Side-chain swaps in a minibinder against a tyrosine phosphatase domain protein

The target is a tyrosine specific protein phosphatases domain-containing protein from Actinomycetota.

Target sequence: MNKVKDSVMVSDPASWWRRLCRVTDQLHLCGDLPQSFWGARRNLKGWVDDGITHIVDVRGEYSDEDLVKKLQPQVVYAFHGTHDNGGPQKNSWFNEAVDSVVAAIRADPRNQVVVHCHMGVNRAPSLAFAAMLELGFNITDALTAIRSSRPIARILYADSAVRWYGNRHGWSEQKIAEACREAKNWHKQNPVDAGWVISRIRKEERVNACK

Starting binder sequence: MTLSEILRRYLAVAESPGPDSEDGLEQLYELRRAAYQAARRLGLITEEVSRSFRTDESLAAYGRAYLASDLARND

Structure prediction before any mutation:
């Protein structure tokens, strides 16, 4: 079939890259700020205008801490960098990063948290998933809320998040394995062509670098 | 630009009288990203080095140490 009625969102995954996506009442996902200063200034102001009060940055490659301090000092910035290498994410990273997200959400119902990485495909959506488990969402509801709000979210580290959550809360290995199977089955039923998504974002990134 | 050239420019802006002007902020933002990419190309990014790129103060300290090192001669 050459045309699919729902393909507009799927046909341009780069349009989702830097779109601020609301996942829950207080939790948002996005790709990173633009590489140019003026683009970063503009998009950061856009986040603030949309009500963002807290930024949780999970890129291992950059920190915007001083940029945010200088341009929007009222915004709380938390850096919890990790690398998008495809392997399991460490429990220590989840402990610190989830606690940052959850503490911000629980401190004030007016707080609005954005979790972001470079592309908003793997690292940030996986942290959002882990934080939602800690906030009481079940696995399927959390994964579905993330994917519904941000269709490009692959959530590659969902298994790591489930194992981290189960270990933190004293689950048996059997219960952890069952929960990991639930997350894996959800992914099988709800696939994303991550290679295509990443390729389209990289193409957009190259076009922007030439401007 | 080599990592040495980028870090020299970074320090010059960071230590100038007006690093928080619009021109200063633009240069600091873009030089930080350029410095990270240059360090990555040289294979220098460890967890400790990555933490040095977290703040303006820590990057300035990294820049001063790097420029005094033997590594700066060959980048």
């Amino acid at each position: 079939m050459n045309k699919v009625k729902d393909s507009v969102m799927v046909s341009d995954p780069a349009s989702w890259w830097r779109r601020l996506c609301r996942v829950t009442d207080q939790l948002h996902l996005c790709g990173d700020l633009p590489q140019s200063f003026w683009g970063a200034r503009r998009n950061l102001k856009g986040w603030v205008d949309d009500g963002i009060t807290h930024i949780v940055d999970v890129r291992g490659e950059y920190s915007d801490e001083d940029l945010v301090k200088k341009l929007q000092p009222q915004v709380v910035y938390a850096f919890h960098g990790t690398h998008d290498n495809g392997g399991p994410q460490k429990n220590s990273w989840f402990n610190e990063a989830v606690d940052s997200v959850v503490a911000a959400i629980r401190a004030d119902p007016r707080n609005q948290v954005v979790v972001h990485c470079h592309m908003g495909v793997n690292r940030a959506p996986s942290l959002a998933f882990a934080a939602m488990l800690e906030l009481g969402f079940n696995i399927t509801d959390a994964l579905t809320a993330i994917r519904s709000s941000r269709p490009i979210a692959r959530i590659l580290y969902a298994d790591s998040a489930v194992r981290w959550y189960g270990n933190r809360h004293g689950w048996s290995e059997q219960k952890i394995a069952e929960a990991c199977r639930e997350a894996k089955n959800w992914h099988k039923q709800n696939p994303v062509d991550a290679g295509w998504v990443i390729s389209r974002i990289r193409k957009e990134e190259r076009v922007n670098a030439c401007k | 630009m080599t990592l040495s050239e980028i870090l020299r420019r970074y320090l010059a802006v960071a230590e100038s009288p007006g690093p928080d002007s619009e021109d200063g902020l633009e240069q600091l933002y873009e030089l930080r990203r350029a410095a990270y990419q240059a360090a990555r190309r040289l294979g220098l990014i460890t967890e400790e080095v990555s933490r040095s790129f977290r703040t303006d103060e820590s990057l300035a300290a990294y820049g001063r140490a790097y420029l005094a090192s033997d590594l700066a001669r060959n980048d």

All structures and binding effects described here are predicted by computation, and none has been measured in a laboratory.

Round 1 makes the swap L25→I in helix 2 of the starting binder, our first reference, and predicted binding is reduced. Leucine rests against target F37 and K70, whereas the isoleucine variant cannot be placed reliably on the target. There are no new contacts to explain the loss, and L25 stays.

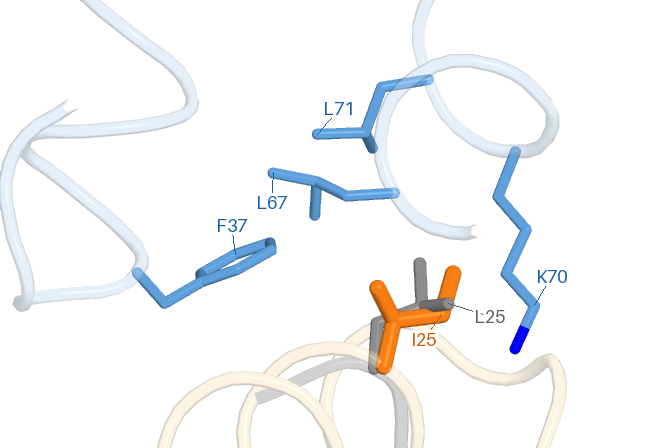
The binder swap L25→I near target F37, L67, K70 and L71, with the old side chain gray, the new one orange and target residues blue. The close-ups each come from a single predicted structure, whose polar contacts are dashed; only those that persist from model to model count as bonds in the text.

In round 2, Y29→D in helix 2 lowers predicted affinity. The tyrosine hydrogen-bonds to the backbone of target P34 and lies against Q35, S36, F37, A40 and L67. The variant has no dependable bound model, but a short, charged aspartate probably cannot cover the surface that the ring does. The reference keeps Y29.

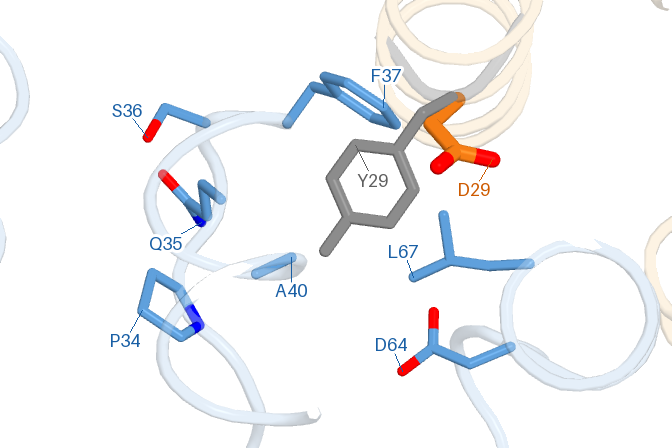
Y29→D, with the variant laid onto the reference pose, among target P34, Q35, S36, F37, A40 and L67.

Round 3 tries Y36→K, further along helix 2, and the variant is inferior by the score. Y36 contacts target E61 and Y62 and hydrogen-bonds to the backbone of G60. How the lysine variant would sit is uncertain, so we can only infer that this target loop prefers a broad ring to a flexible chain. The swap is dropped.

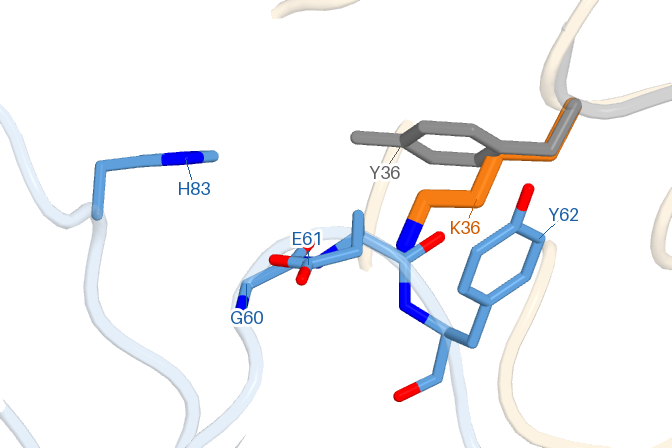
Y36→K, overlaid on the reference pose, beside target G60, E61, Y62 and H83.

With R54→V in helix 3, round 4 sees predicted affinity fall. The arginine forms a salt bridge with target E65 and touches S63 and F79, while its backbone hydrogen-bonds to S63. No trustworthy pose emerges for the variant. Valine has neither the charge nor the reach for that salt bridge, a plausible reason for the loss, and R54 remains.

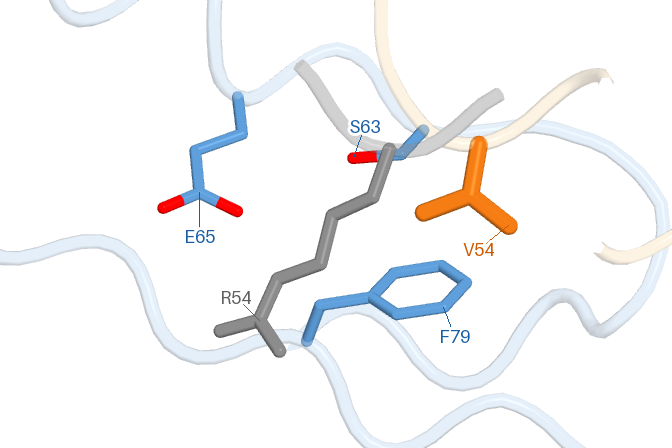
R54→V with target S63, E65 and F79.

Round 5 makes R32→K in helix 2, and predicted binding is greatly improved. The arginine's salt bridge with target D66 gives way to a hydrogen bond from lysine to the backbone of target S63. Binder F53 now meets target Y62 and makes a backbone-to-backbone hydrogen bond with S63. Binder D20 also gains contact with target K70, while binder S50 loses its hydrogen bond to the target G60 backbone. The charge is the same, so the benefit may come from how the binder settles against the Y62 and S63 loop. This variant becomes the reference.

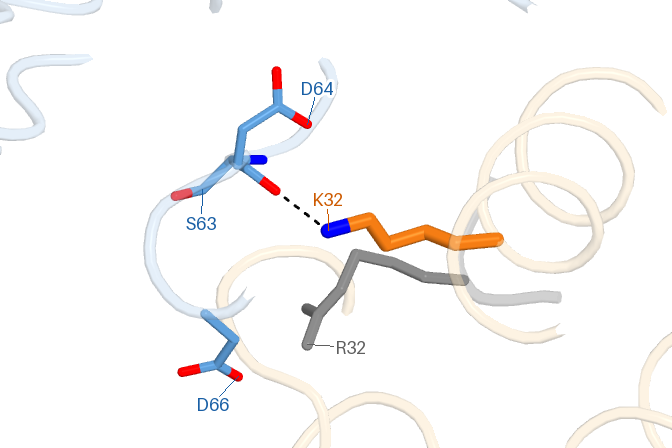
R32→K with target S63, D64 and D66.

Round 6 repeats L25→I, now alongside K32, and predicted affinity is again lower. Isoleucine touches target F37 and K70 just as leucine does. Elsewhere, binder E22 gains contact with target F37, and binder D20 loses contact with target K70. These small shifts do not clearly explain the result, and the reference stands.

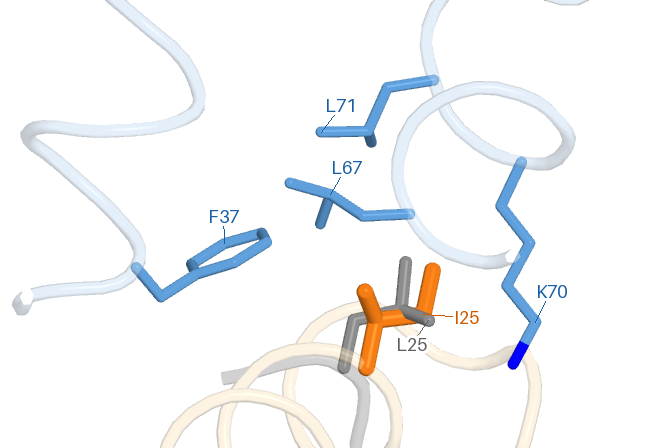
L25→I in the K32 binder, near target F37, L67, K70 and L71.

In round 7 the swap is L25→M, and predicted affinity rises. Methionine keeps the contacts with target F37 and K70 and also reaches L71. Its longer, unbranched side chain seems to suit this largely nonpolar patch. M25 joins K32 in the reference.

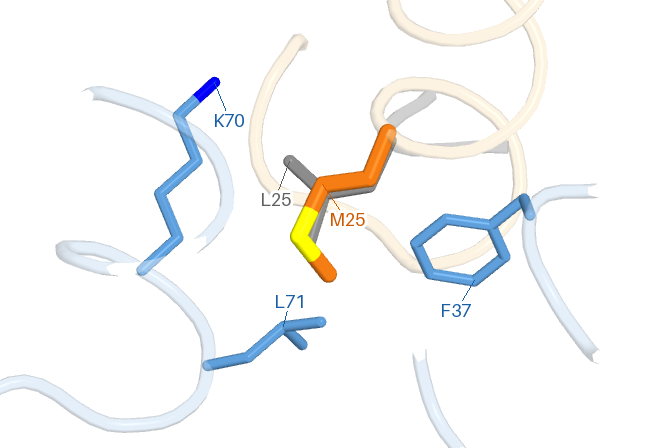
L25→M with target F37, K70 and L71.

Round 8 brings R33→I in helix 2, which is superior by the score. The arginine contacts target Y62 and forms a salt bridge with D64, but it also sits near the positive charge of target R59. Isoleucine lies against target Q35 and Y62. Binder Q37 gains a hydrogen bond to target Q35, while binder D20 stops leaning on target K70. Relief of charge repulsion, together with nonpolar contact, may outweigh the lost salt bridge. I33 is carried forward.

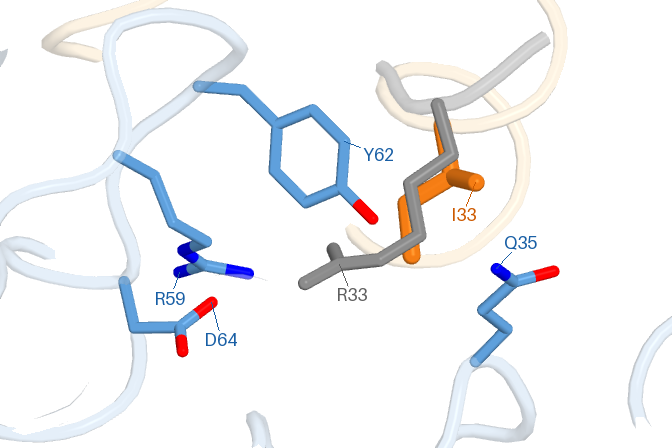
R33→I among target Q35, R59, Y62 and D64.

Round 9 tests E26→Y in helix 2 and leaves predicted binding essentially unchanged. Both side chains lie against target F37 and W38, but the glutamate's hydrogen bond to W38 is lost, as is the one from binder Q37 to target Q35. An extra ring beside these aromatic residues brings no evident net benefit, so E26 stays.

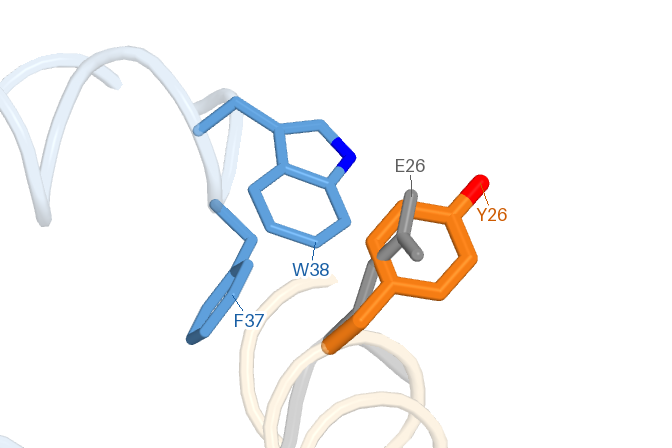
E26→Y beside target F37 and W38.

In round 10, F53→Q in helix 3 makes predicted affinity fall sharply. Phenylalanine rests on target Y62, and its backbone hydrogen-bonds to that of S63. Glutamine only grazes target E61, Y62 and S63. It has the same backbone groups, yet the hydrogen bond disappears, which suggests that the ring holds the main chain in position. The reference retains F53.

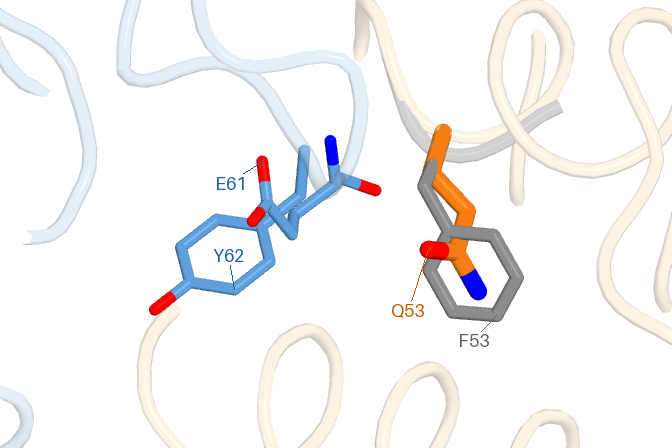
F53→Q beside target E61 and Y62.

Round 11 swaps L28→M in helix 2, with about the same predicted affinity. Leucine only brushes target K70, and methionine makes no consistent contact with the target. The position appears too peripheral for the extra length to matter, and the swap is not kept.

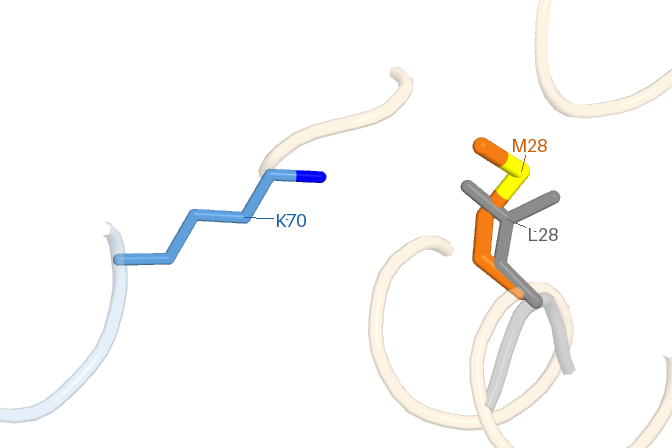
L28→M near target K70.

For Y36→V in round 12, predicted binding is reduced. In the current reference, tyrosine contacts target E61 and Y62, while valine reaches only Y62. Binder S50 regains its hydrogen bond to the target G60 backbone, but binder F53 loses its backbone bond to target S63. Taken with round 3, this suggests that the ring covers the loop in a way that neither lysine nor valine can. Y36 stays.

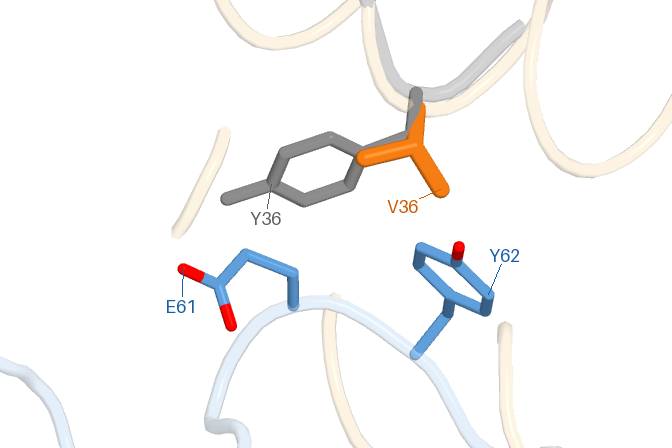
Y36→V beside target E61 and Y62.

Round 13 makes M25→I, and predicted binding is effectively unchanged. Isoleucine keeps target F37 and K70 but misses L71, while binder E22 picks up contact with target F37. Earlier, isoleucine ranked below leucine and methionine above it, so the contacts do not fully explain this tie. The binder now carries I33, and the preference at position 25 may depend on such context. M25 remains, although reaching L71 seems dispensable here.

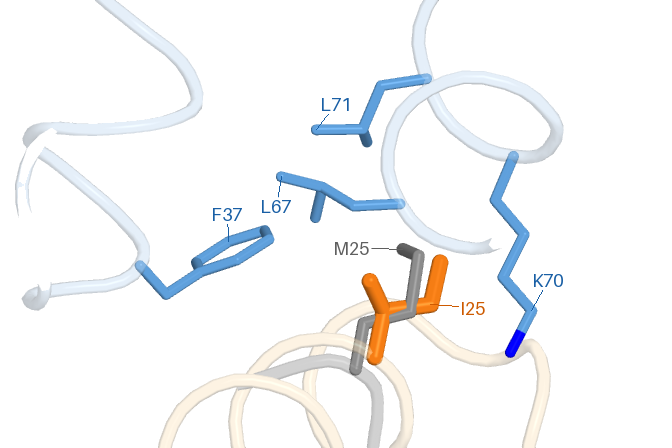
M25→I near target F37, L67, K70 and L71.

In round 14, E47→K in helix 3 gives a much lower predicted affinity. The glutamate makes only glancing contact with target H83, but lysine puts a positive charge close to target K90. Repulsion is a likely cause, and it would explain how a residue with so little direct contact can matter so much. The reference keeps E47.

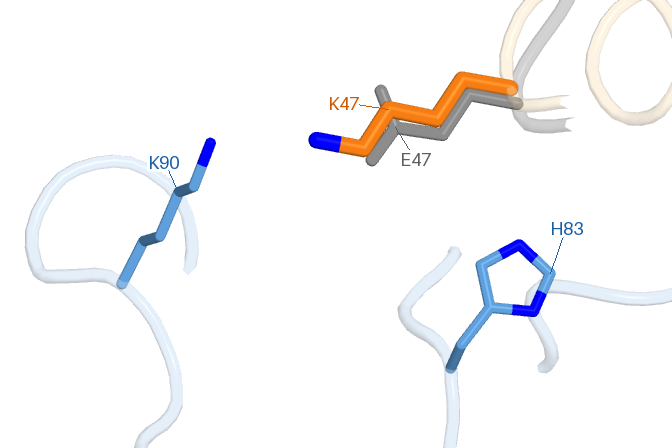
E47→K with target H83 and K90.

Round 15 reverses an earlier swap with K32→R, and the two designs are about level by the score. Lysine's hydrogen bond to the target S63 backbone is replaced by arginine contact with target Y62, and binder Q37 loses its bond to target Q35. The arginine does not return to its salt bridge with target D66. The large gain of round 5 therefore seems to depend on the surrounding residues, since with M25 and I33 present either side chain serves. K32 is retained.

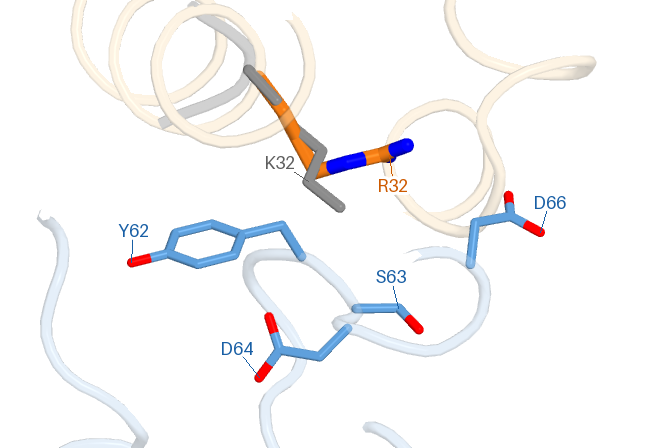
K32→R among target Y62, S63, D64 and D66.

Round 16 places P19→R in a binder loop, and predicted affinity hardly moves. Proline scarcely reaches target K70. Arginine brings a like charge near it, and the bond from binder Q37 to target Q35 is lost. A long side chain on a loop may have enough freedom to ease the repulsion. The reference is unaltered.

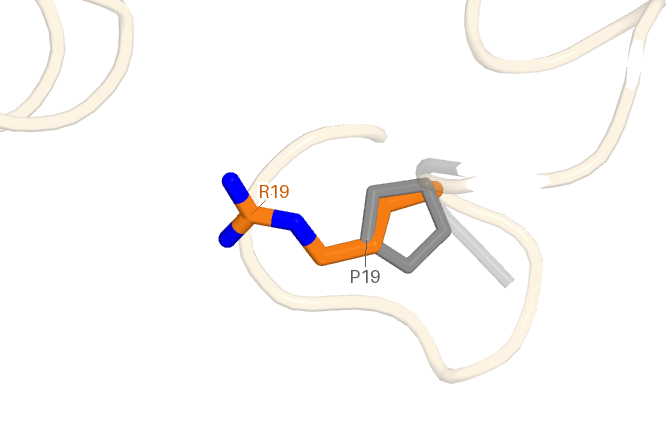
P19→R, with no target residue close enough to be drawn.

Round 17 tries E22→K in helix 2, and predicted binding is much the same. Contact with target W38 persists, while the salt bridge with target R41 becomes a pairing of like charges. The contacts do not explain why this costs so little, though water may screen these charges. E22 stays.

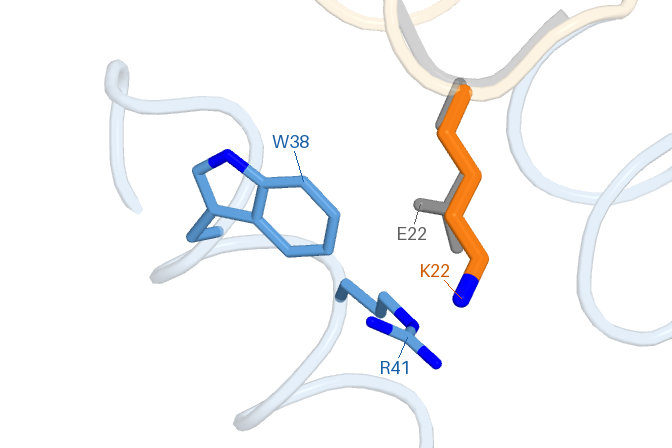
E22→K beside target W38 and R41.

The best design overall is the reference set in round 8, which carries L25→M, R32→K and R33→I. Its predicted binding is greatly improved over the start, and its interface is modelled with confidence.

Final binder sequence: MTLSEILRRYLAVAESPGPDSEDGMEQLYELKIAAYQAARRLGLITEEVSRSFRTDESLAAYGRAYLASDLARND

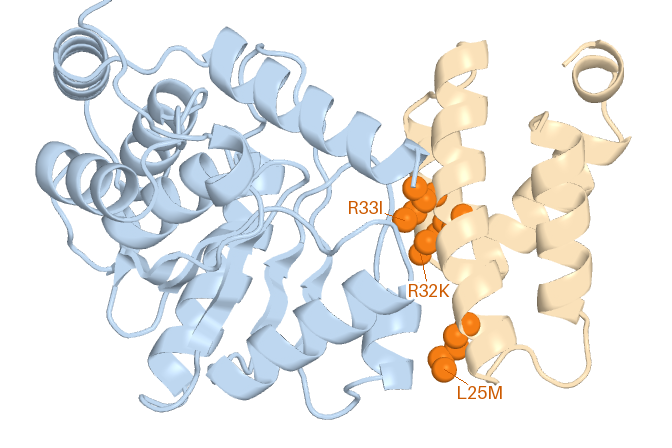
The whole final complex, with the target pale blue, the binder pale orange and the changed side chains M25, K32 and I33 as orange spheres.

The predictions favor a binder that covers two neighboring target surfaces. At the loop around target Y62 and S63, they favor aromatic rings at binder positions 36 and 53, nonpolar isoleucine over arginine at 33, and a long, positive side chain at 54 to reach target E65. Lysine suits position 32, with arginine comparable once M25 and I33 are present. Around target F37 and the helix bearing L67, K70 and L71, they favor tyrosine at binder position 29 and a nonpolar side chain at 25, where methionine is never outranked and isoleucine varies with context.

The swaps tried at binder positions 19, 22, 26 and 28 make little predicted difference. The changes to avoid are removing the rings at 29, 36 or 53, shortening R54 to valine, and placing a positive charge at 47 near target K90. Of these, F53→Q and E47→K carry the largest predicted costs.